# Reading a nanobody's interface with a PRC-barrel protein

The target, a PRC-barrel domain-containing protein from Actinomycetes: MSILVQDLNQWKSAPVLDVSDAKIGTLASVYVDAATDEWLFAAVETGVVGFKKAVLVPLDGAAVGRHDIRVAFSKETVKAAPSFGTDEELGPDDEPRIYVHYGMEYSPADTPSGRRLARR

The starting nanobody: QVQLVESGGGLVQPGGSLRLSCAASGFTSSIRVMGWYRQAPGKQRELVARFNTGGIINYADSVKGRFTISGDNAKNTVYLQMNSLKPEDTAVYYCNAEARIPYSPTLLEAYWGQGTQVTVSS

Backbone model:
């Protein structure tokens, strides 16, 4: 159980900053490994009122501060990632696309759904 | 208790040099990243320079070629050598350290110093 899972309500709407401290957006939710419950991605809400969208950014190497999260990726890289509606769930092909975008190796998990990610 | 203590700030003329130091103490987990950020009045905090234990160093474009980050592992200290200083370098400079969180394979916890003022003016 990671420290962030126990404090999720404390982190909702926290600023998510890029590697250079530029604001990407705010934390909307966390995607965890479906088998281990390890935090793998932050779902970051971006955009303006009426045109909100979410992008996923890896939490590998992310630094958790008192009231913010700084990720190890540039804002440019994150903004180029696949985006979703803020209430939209990931589709069957979204997981591998996100992994490819960040240069990560993907394999389906040994879970009932075949999915590696679960939304928290 | 974890402490990051900055020193070496001050007033300097344009074209001058300063060397900042940040001494880390009280860490019980390994430090994976150390770096310097700065904040000028009315502006957002921005990266100046950072490095990790893998040897990767990042500089802000505005300081490349003028600033050099270095570390002394024996003293848990990071330095920022600032040369060819310009008025736009005027800011509070903050030391940042990011250390492993126990039982997390990926996440780090961020720690910040109190800051040291650097002022570049004629």
């Amino acid at each position: 159980m990671s420290i962030l899972v126990q404090d999720l309500n404390q982190w909702k709407s926290a600023p998510v900053l890029d590697v250079s401290d530029a604001k990407i957006g705010t934390l909307a939710s966390v995607y965890v490994d479906a088998a281990t419950d390890e935090w793998l991605f932050a779902a970051v809400e971006t955009g303006v009122v009426g045109f909100k969208k979410a992008v996923l950014v890896p939490l590998d190497g992310a630094a958790v501060g008192r009231h913010d999260i700084r990720v190890a990726f540039s804002k440019e890289t994150v903004k180029a990632a696949p985006s979703f509606g803020t209430d939209e769930e990931l589709g069957p092909d979204d997981e591998p696309r996100i992994y490819v975008h960040y240069g990560m190796e993907y394999s389906p998990a040994d879970t009932p759904s075949g999915r590696r990610l679960a939304r928290r | 208790q974890v402490q990051l203590v900055e020193s070496g700030g001050g007033l300097v003329q344009p074209g001058g040099s300063l060397r900042l130091s940040c001494a880390a103490s009280g860490f019980t987990s390994s430090i994976r990243v150390m770096g310097w950020y700065r904040q000028a009045p009315g502006k957002q905090r921005e990266l100046v320079a950072r490095f990790n234990t893998g040897g990767i160093i990042n500089y802000a474009d505005s300081v490349k070629g003028r600033f050099t980050i270095s570390g002394d592992n024996a003293k848990n200290t990071v330095y920022l050598q600032m040369n060819s200083l310009k008025p736009e370098d005027t800011a509070v400079y903050y030391c940042n350290a990011e250390a492993r969180i126990p039982y997390s394979p990926t996440l780090l916890e961020a720690y910040w110093g109190q800051g040291t003022q650097v002022t570049v003016s004629s």

The site is mostly loops, including target residues 19–21, 38–39 and 59–65, with L40 and R70 on strands. The nanobody's CDR3 runs along target G61 to V64, making backbone hydrogen bonds, while its framework meets target S20, D21 and R70. Nanobody positions are numbered sequentially, without an antibody scheme.

Every structure and binding outcome here is computed, and none has been measured. A script picks the substitutions, and each mutant is built from and compared with the best design so far.

## CDR3 at target V64 and R70

The first mutant is A110→I, at an alanine whose backbone hydrogen-bonds to target V64. Predicted affinity is lower. The mutant has no reliable placement on the target, so any explanation is tentative, but a larger side chain may crowd the backbone pairing.

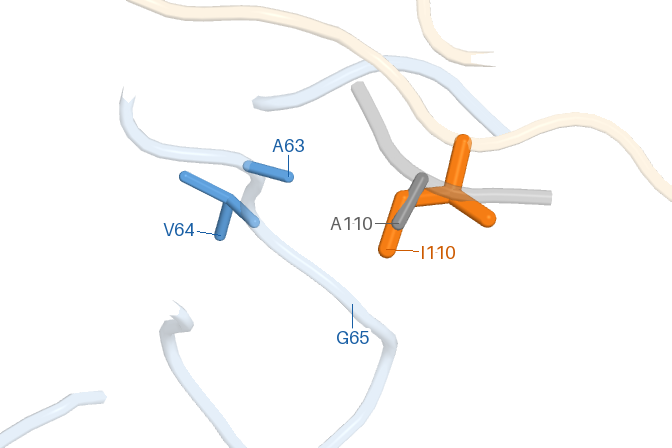
A110→I near target A63, V64 and G65, with the old side chain gray, the new one orange and target residues blue. Throughout, dashed lines are the polar contacts of just the one model drawn; the text follows the consensus of the predictions, so the two can differ.

A110→T puts a smaller, polar branch at the same V64 contact. This is also expected to hurt, and the binding geometry is uncertain. Threonine and isoleucine both branch close to the backbone, so shape may matter more than polarity.

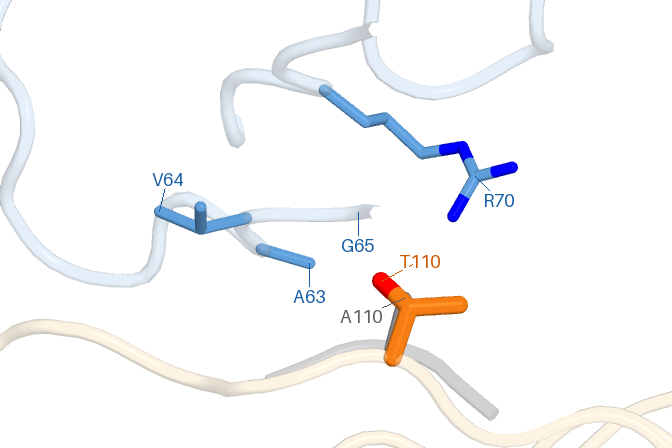
A110→T with target A63 to G65 and R70.

E98→Y replaces a glutamate that rests against target A63 and forms a salt bridge with target R70. The mutant is a far poorer predicted binder, with no dependable pose. Tyrosine cannot offset the arginine's charge, and its ring may be too bulky here.

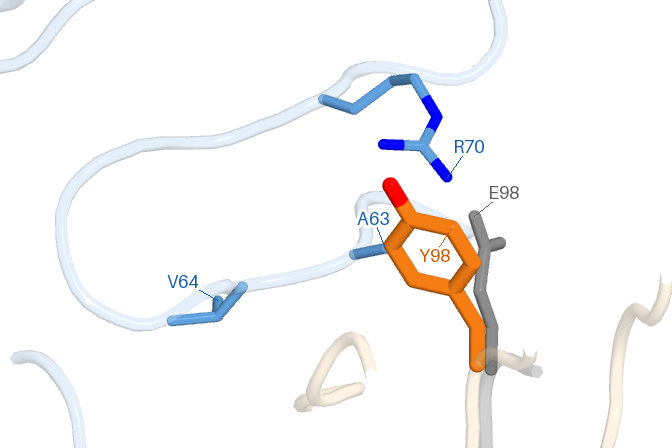
E98→Y, overlaid on the earlier design's pose, with target A63, V64 and R70.

## CDR3 along target L59 to V64

Binder L108 lies over target G61 and A63, and its backbone pairs with A62 and V64. With L108→F, predicted affinity is lower. No clear arrangement emerges, though leucine may simply match this surface better than a flat ring does.

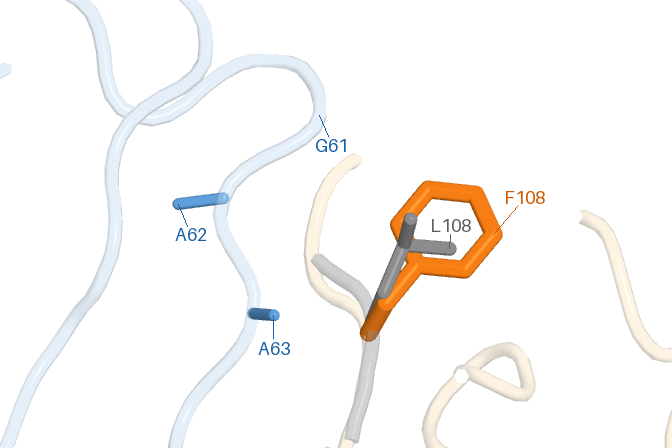
L108→F with target G61, A62 and A63.

Next, T106→E comes with L107→F. The threonine touches target D60 and makes a backbone hydrogen bond to G61, while the leucine contacts target L59. The pair is expected to hurt and leaves the pose unresolved. Glutamate could be repelled by target D60 and E38, but the phenylalanine may contribute too.

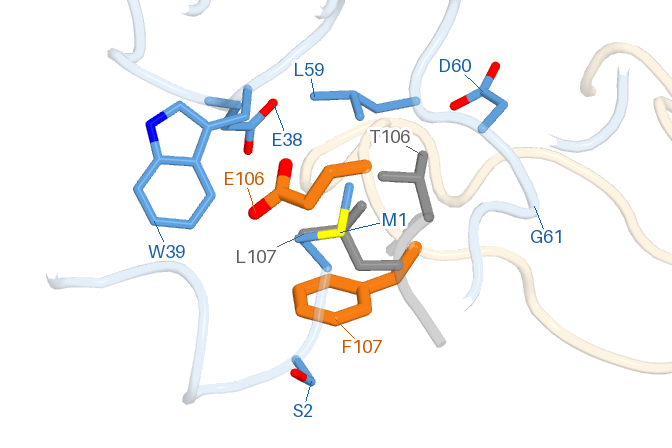
T106→E and L107→F with target E38, W39 and L59 to G61.

L107→N and L108→P replace both leucines, which cover target L59, G61 and A63. Predicted affinity falls sharply, and the nanobody cannot be placed with confidence. Either change could be responsible: asparagine gives up hydrophobic contact, and proline lacks the backbone NH used in strand pairing.

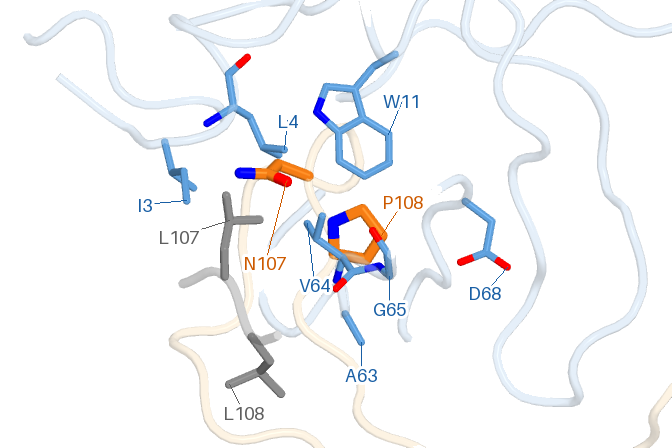
L107→N and L108→P, overlaid on the earlier design's pose, with target residues including A63 to G65.

L107→K alone changes the side chain facing target L59. The result is a much poorer predicted binder without a settled pose. Putting a charge against a hydrophobic patch is the likely cost.

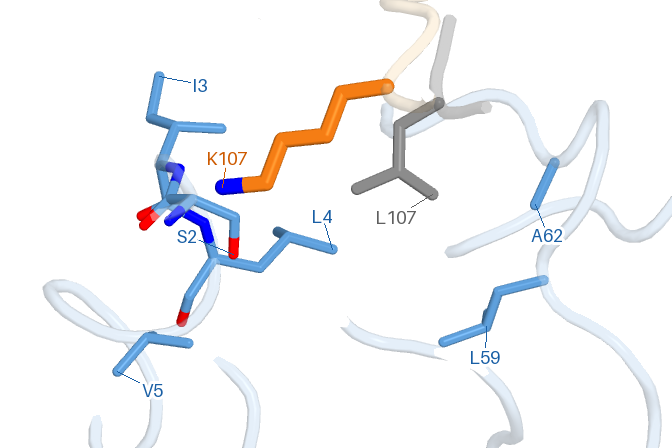
L107→K, overlaid on the earlier design's pose, with target S2 to V5, L59 and A62.

A110→V returns to the alanine paired with target V64. Predicted affinity is lower, and the placement is again doubtful. Branched residues usually suit strands, so the repeated losses suggest limited room at this position.

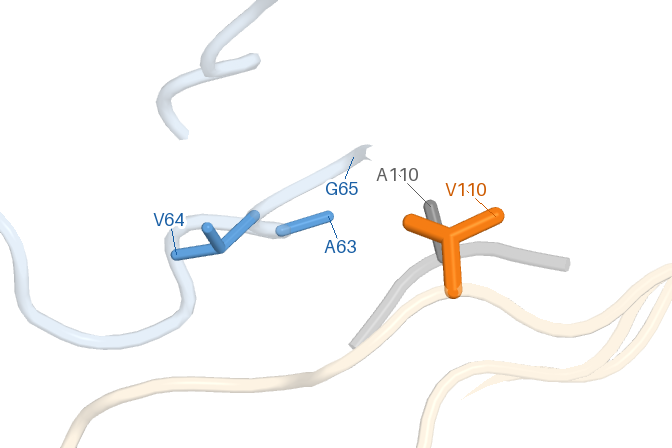
A110→V with target A63, V64 and G65.

N96→G and T106→G remove a side chain that hydrogen-bonds to target R70 and another that touches target D60. Together they are expected to hurt. There is no trustworthy pose to inspect, but lost contacts and a floppier loop are both plausible causes.

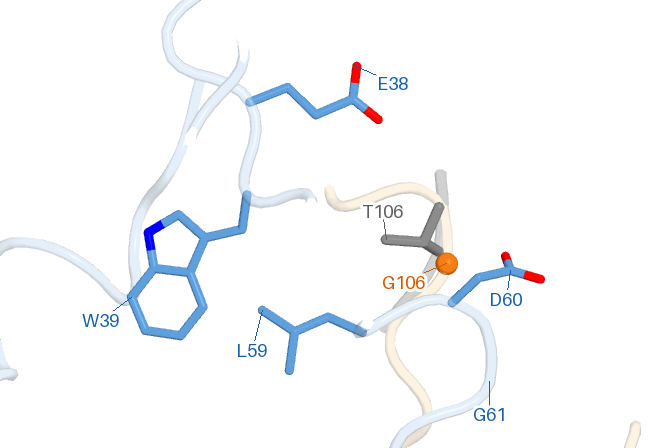
T106→G with target E38, W39 and L59 to G61.

T106→S and L108→I trim the residue beside target D60 and reshape the one over G61 and A63. Conservative as they look, predicted affinity is far lower, with no well-defined complex. Moving leucine's branch toward the backbone might disturb the pairing, although serine's share is unknown.

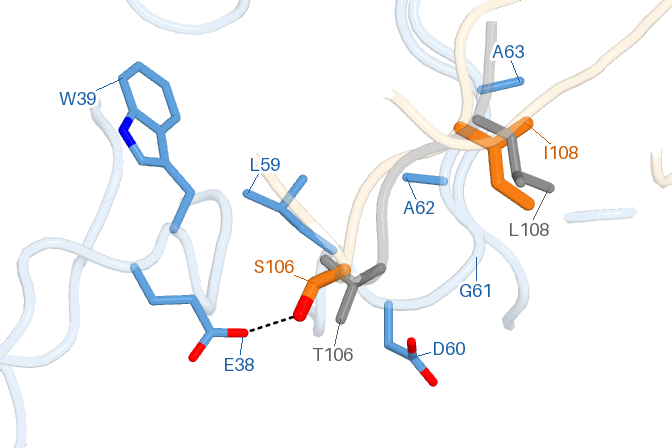
T106→S and L108→I with target E38, W39 and L59 to A63.

L108→I now joins A110→F, altering both residues whose backbones bond to target V64. This is expected to hurt badly, and the pose is unreliable. The result fits a tight steric requirement along this stretch without showing which substitution costs more.

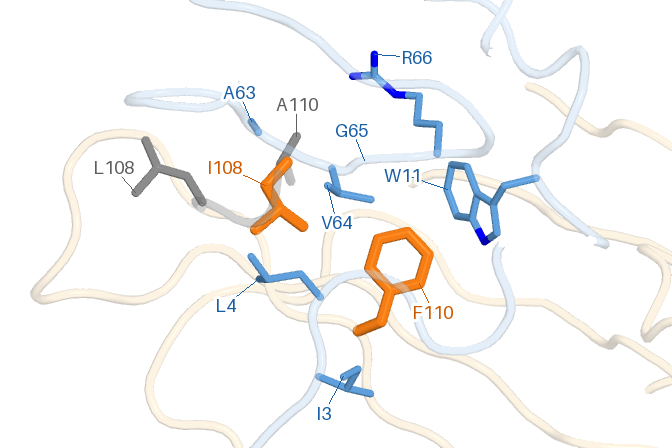
L108→I and A110→F with target residues including A63 to R66.

N96→A removes the asparagine's hydrogen bond to target R70, while E109→Q neutralizes a glutamate that only grazes target V64. The mutant is a poorer predicted binder whose position is uncertain. The missing bond may matter, but so may the missing charge.

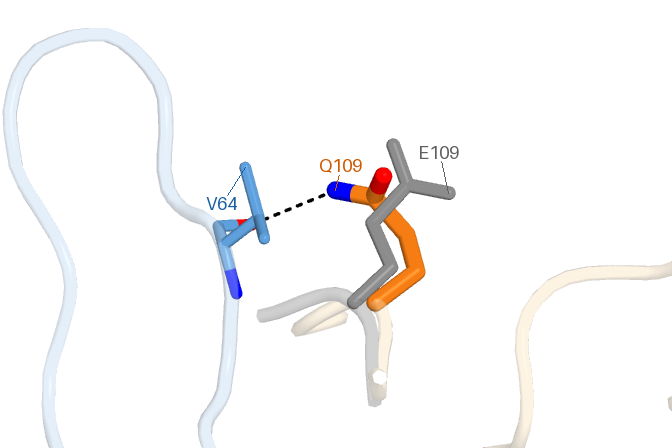
E109→Q with target V64.

## CDR3 near target V5, E38 and W39

S104→Y changes a serine with no lasting target contact, and T106→R replaces the threonine beside target D60 and G61. Predicted affinity is higher, and this becomes the best design so far.

Binder Y104 settles against target V5 and W39. Binder R106 keeps the backbone bond to G61, touches L40 and forms salt bridges with E38 and D60, while binder Y37 loses its hold on target R70. A ring on a hydrophobic patch and a positive charge among acids both make sense, but this mutant cannot separate them.

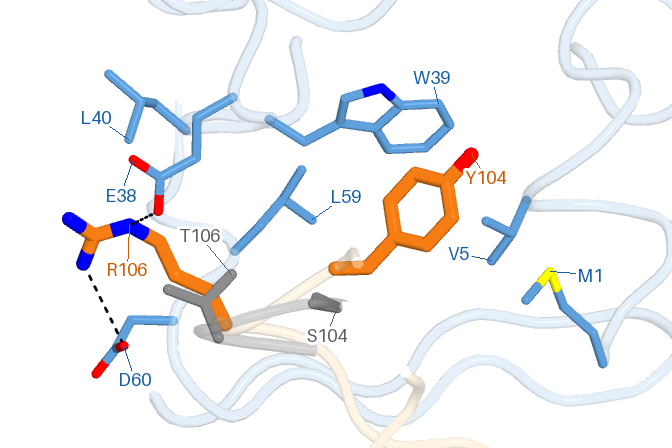
S104→Y and T106→R with target residues including V5, E38, W39, L40 and D60.

Starting from that design, Y104→S takes the ring off target V5 and W39, and L108→Y changes the leucine over G61 and A63. The combination is expected to hurt. Binder Y108 preserves the leucine's contacts, so a ring can be accommodated there, but S104 makes no steady contact and R106 packs less against the target. Losing Y104 is a plausible cause, though it is not isolated.

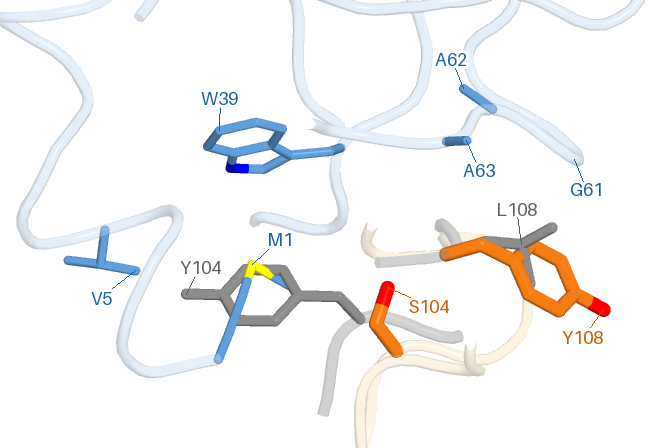
Y104→S and L108→Y with target residues including V5, W39 and G61 to A63.

R106→V swaps out the arginine that bridges target E38 and D60. Predicted affinity is about the same, so the arginine stays. Valine keeps only the backbone bond to G61, while binder Y37 regains contact with target R70. The salt bridges appear dispensable, which hints that Y104 supplied much of the earlier gain.

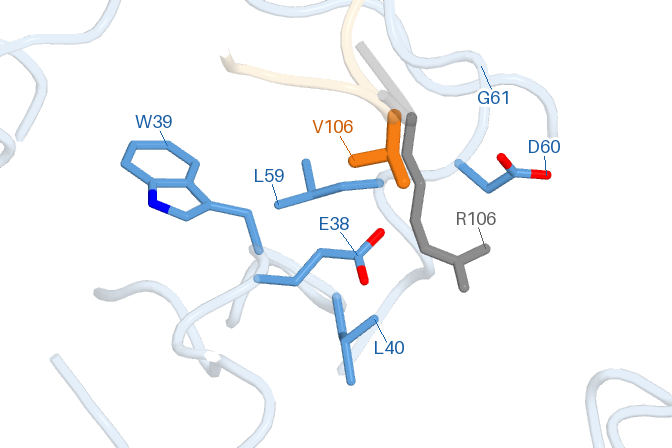
R106→V with target E38 to L40 and L59 to G61.

I101→M and P105→L alter residues at the rim: the isoleucine brushes target M1 and V5, and the proline now just skims target E38. Predicted binding is essentially unchanged, and neither substitution is kept. Binder M101 reaches target S2 and V5, but L105 finds no steady partner. Elsewhere, binder R50 and R100 gain salt bridges while A110 loses its bond to target V64, so gains and losses may cancel.

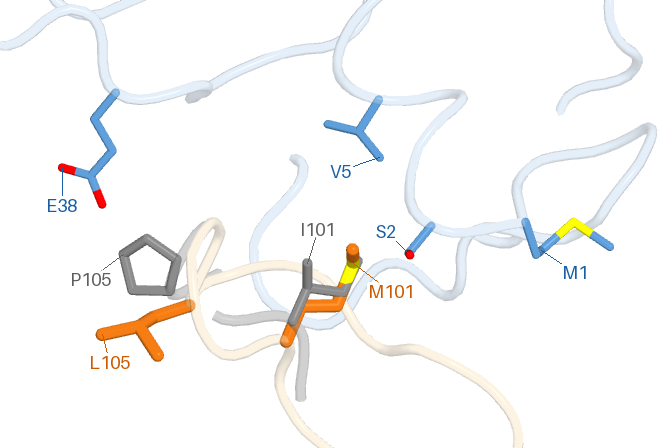
I101→M and P105→L with target M1, S2, V5 and E38.

## The contact with target A63 and R70

E98→D shortens, by one methylene, the acid that touches target A63 and pairs with R70. Predicted affinity is far higher, and the substitution is kept.

Aspartate retains both interactions, so its own contacts do not explain the gain. In the framework, however, binder Y37 now packs against target R70 and hydrogen-bonds to the backbone of V19, and binder L47 makes a backbone bond with target S20. The shorter side chain may let the framework seat more closely.

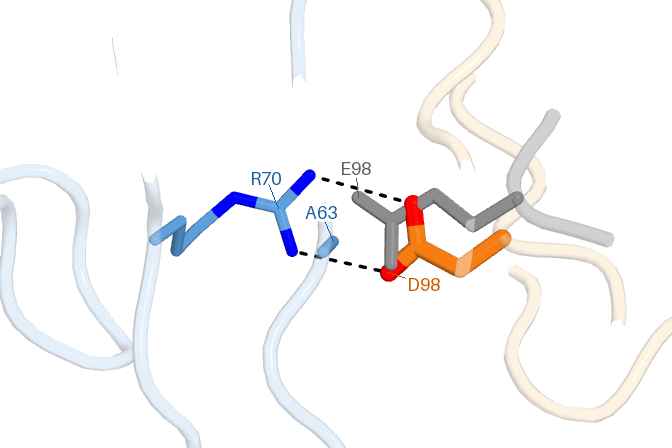
E98→D with target A63 and R70.

## What this target asks of a binder

The best design overall carries E98→D, S104→Y and T106→R. It is a far better predicted binder than the start, with a confidently modelled interface.

Its sequence: QVQLVESGGGLVQPGGSLRLSCAASGFTSSIRVMGWYRQAPGKQRELVARFNTGGIINYADSVKGRFTISGDNAKNTVYLQMNSLKPEDTAVYYCNADARIPYYPRLLEAYWGQGTQVTVSS

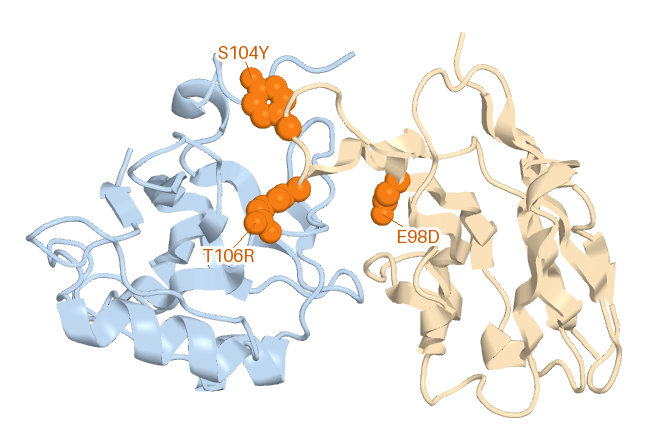
The final complex, with the target pale blue, the binder pale orange and side chains that differ from the start as orange spheres.

The predictions favor a CDR3 whose backbone pairs with target G61, A62 and V64. Along it, they prefer leucine at binder 107, against target W39 and L59, leucine at 108, over G61 and A63, and a small alanine at 110. Binder 98 does best as a short acid facing target R70.

Tyrosine at binder 104, against target V5, is probably useful, while 106 accepts arginine or valine about equally. Framework residues Y37, R45 and L47, with R50 of CDR2, cover target V19 to D21, though no substitution tests them.

The predictions argue against lysine at 107, tyrosine at 98, phenylalanine at 108 and branched residues at 110. Proline or isoleucine at 108 and the loss of N96 also look risky, but they appear only alongside other substitutions.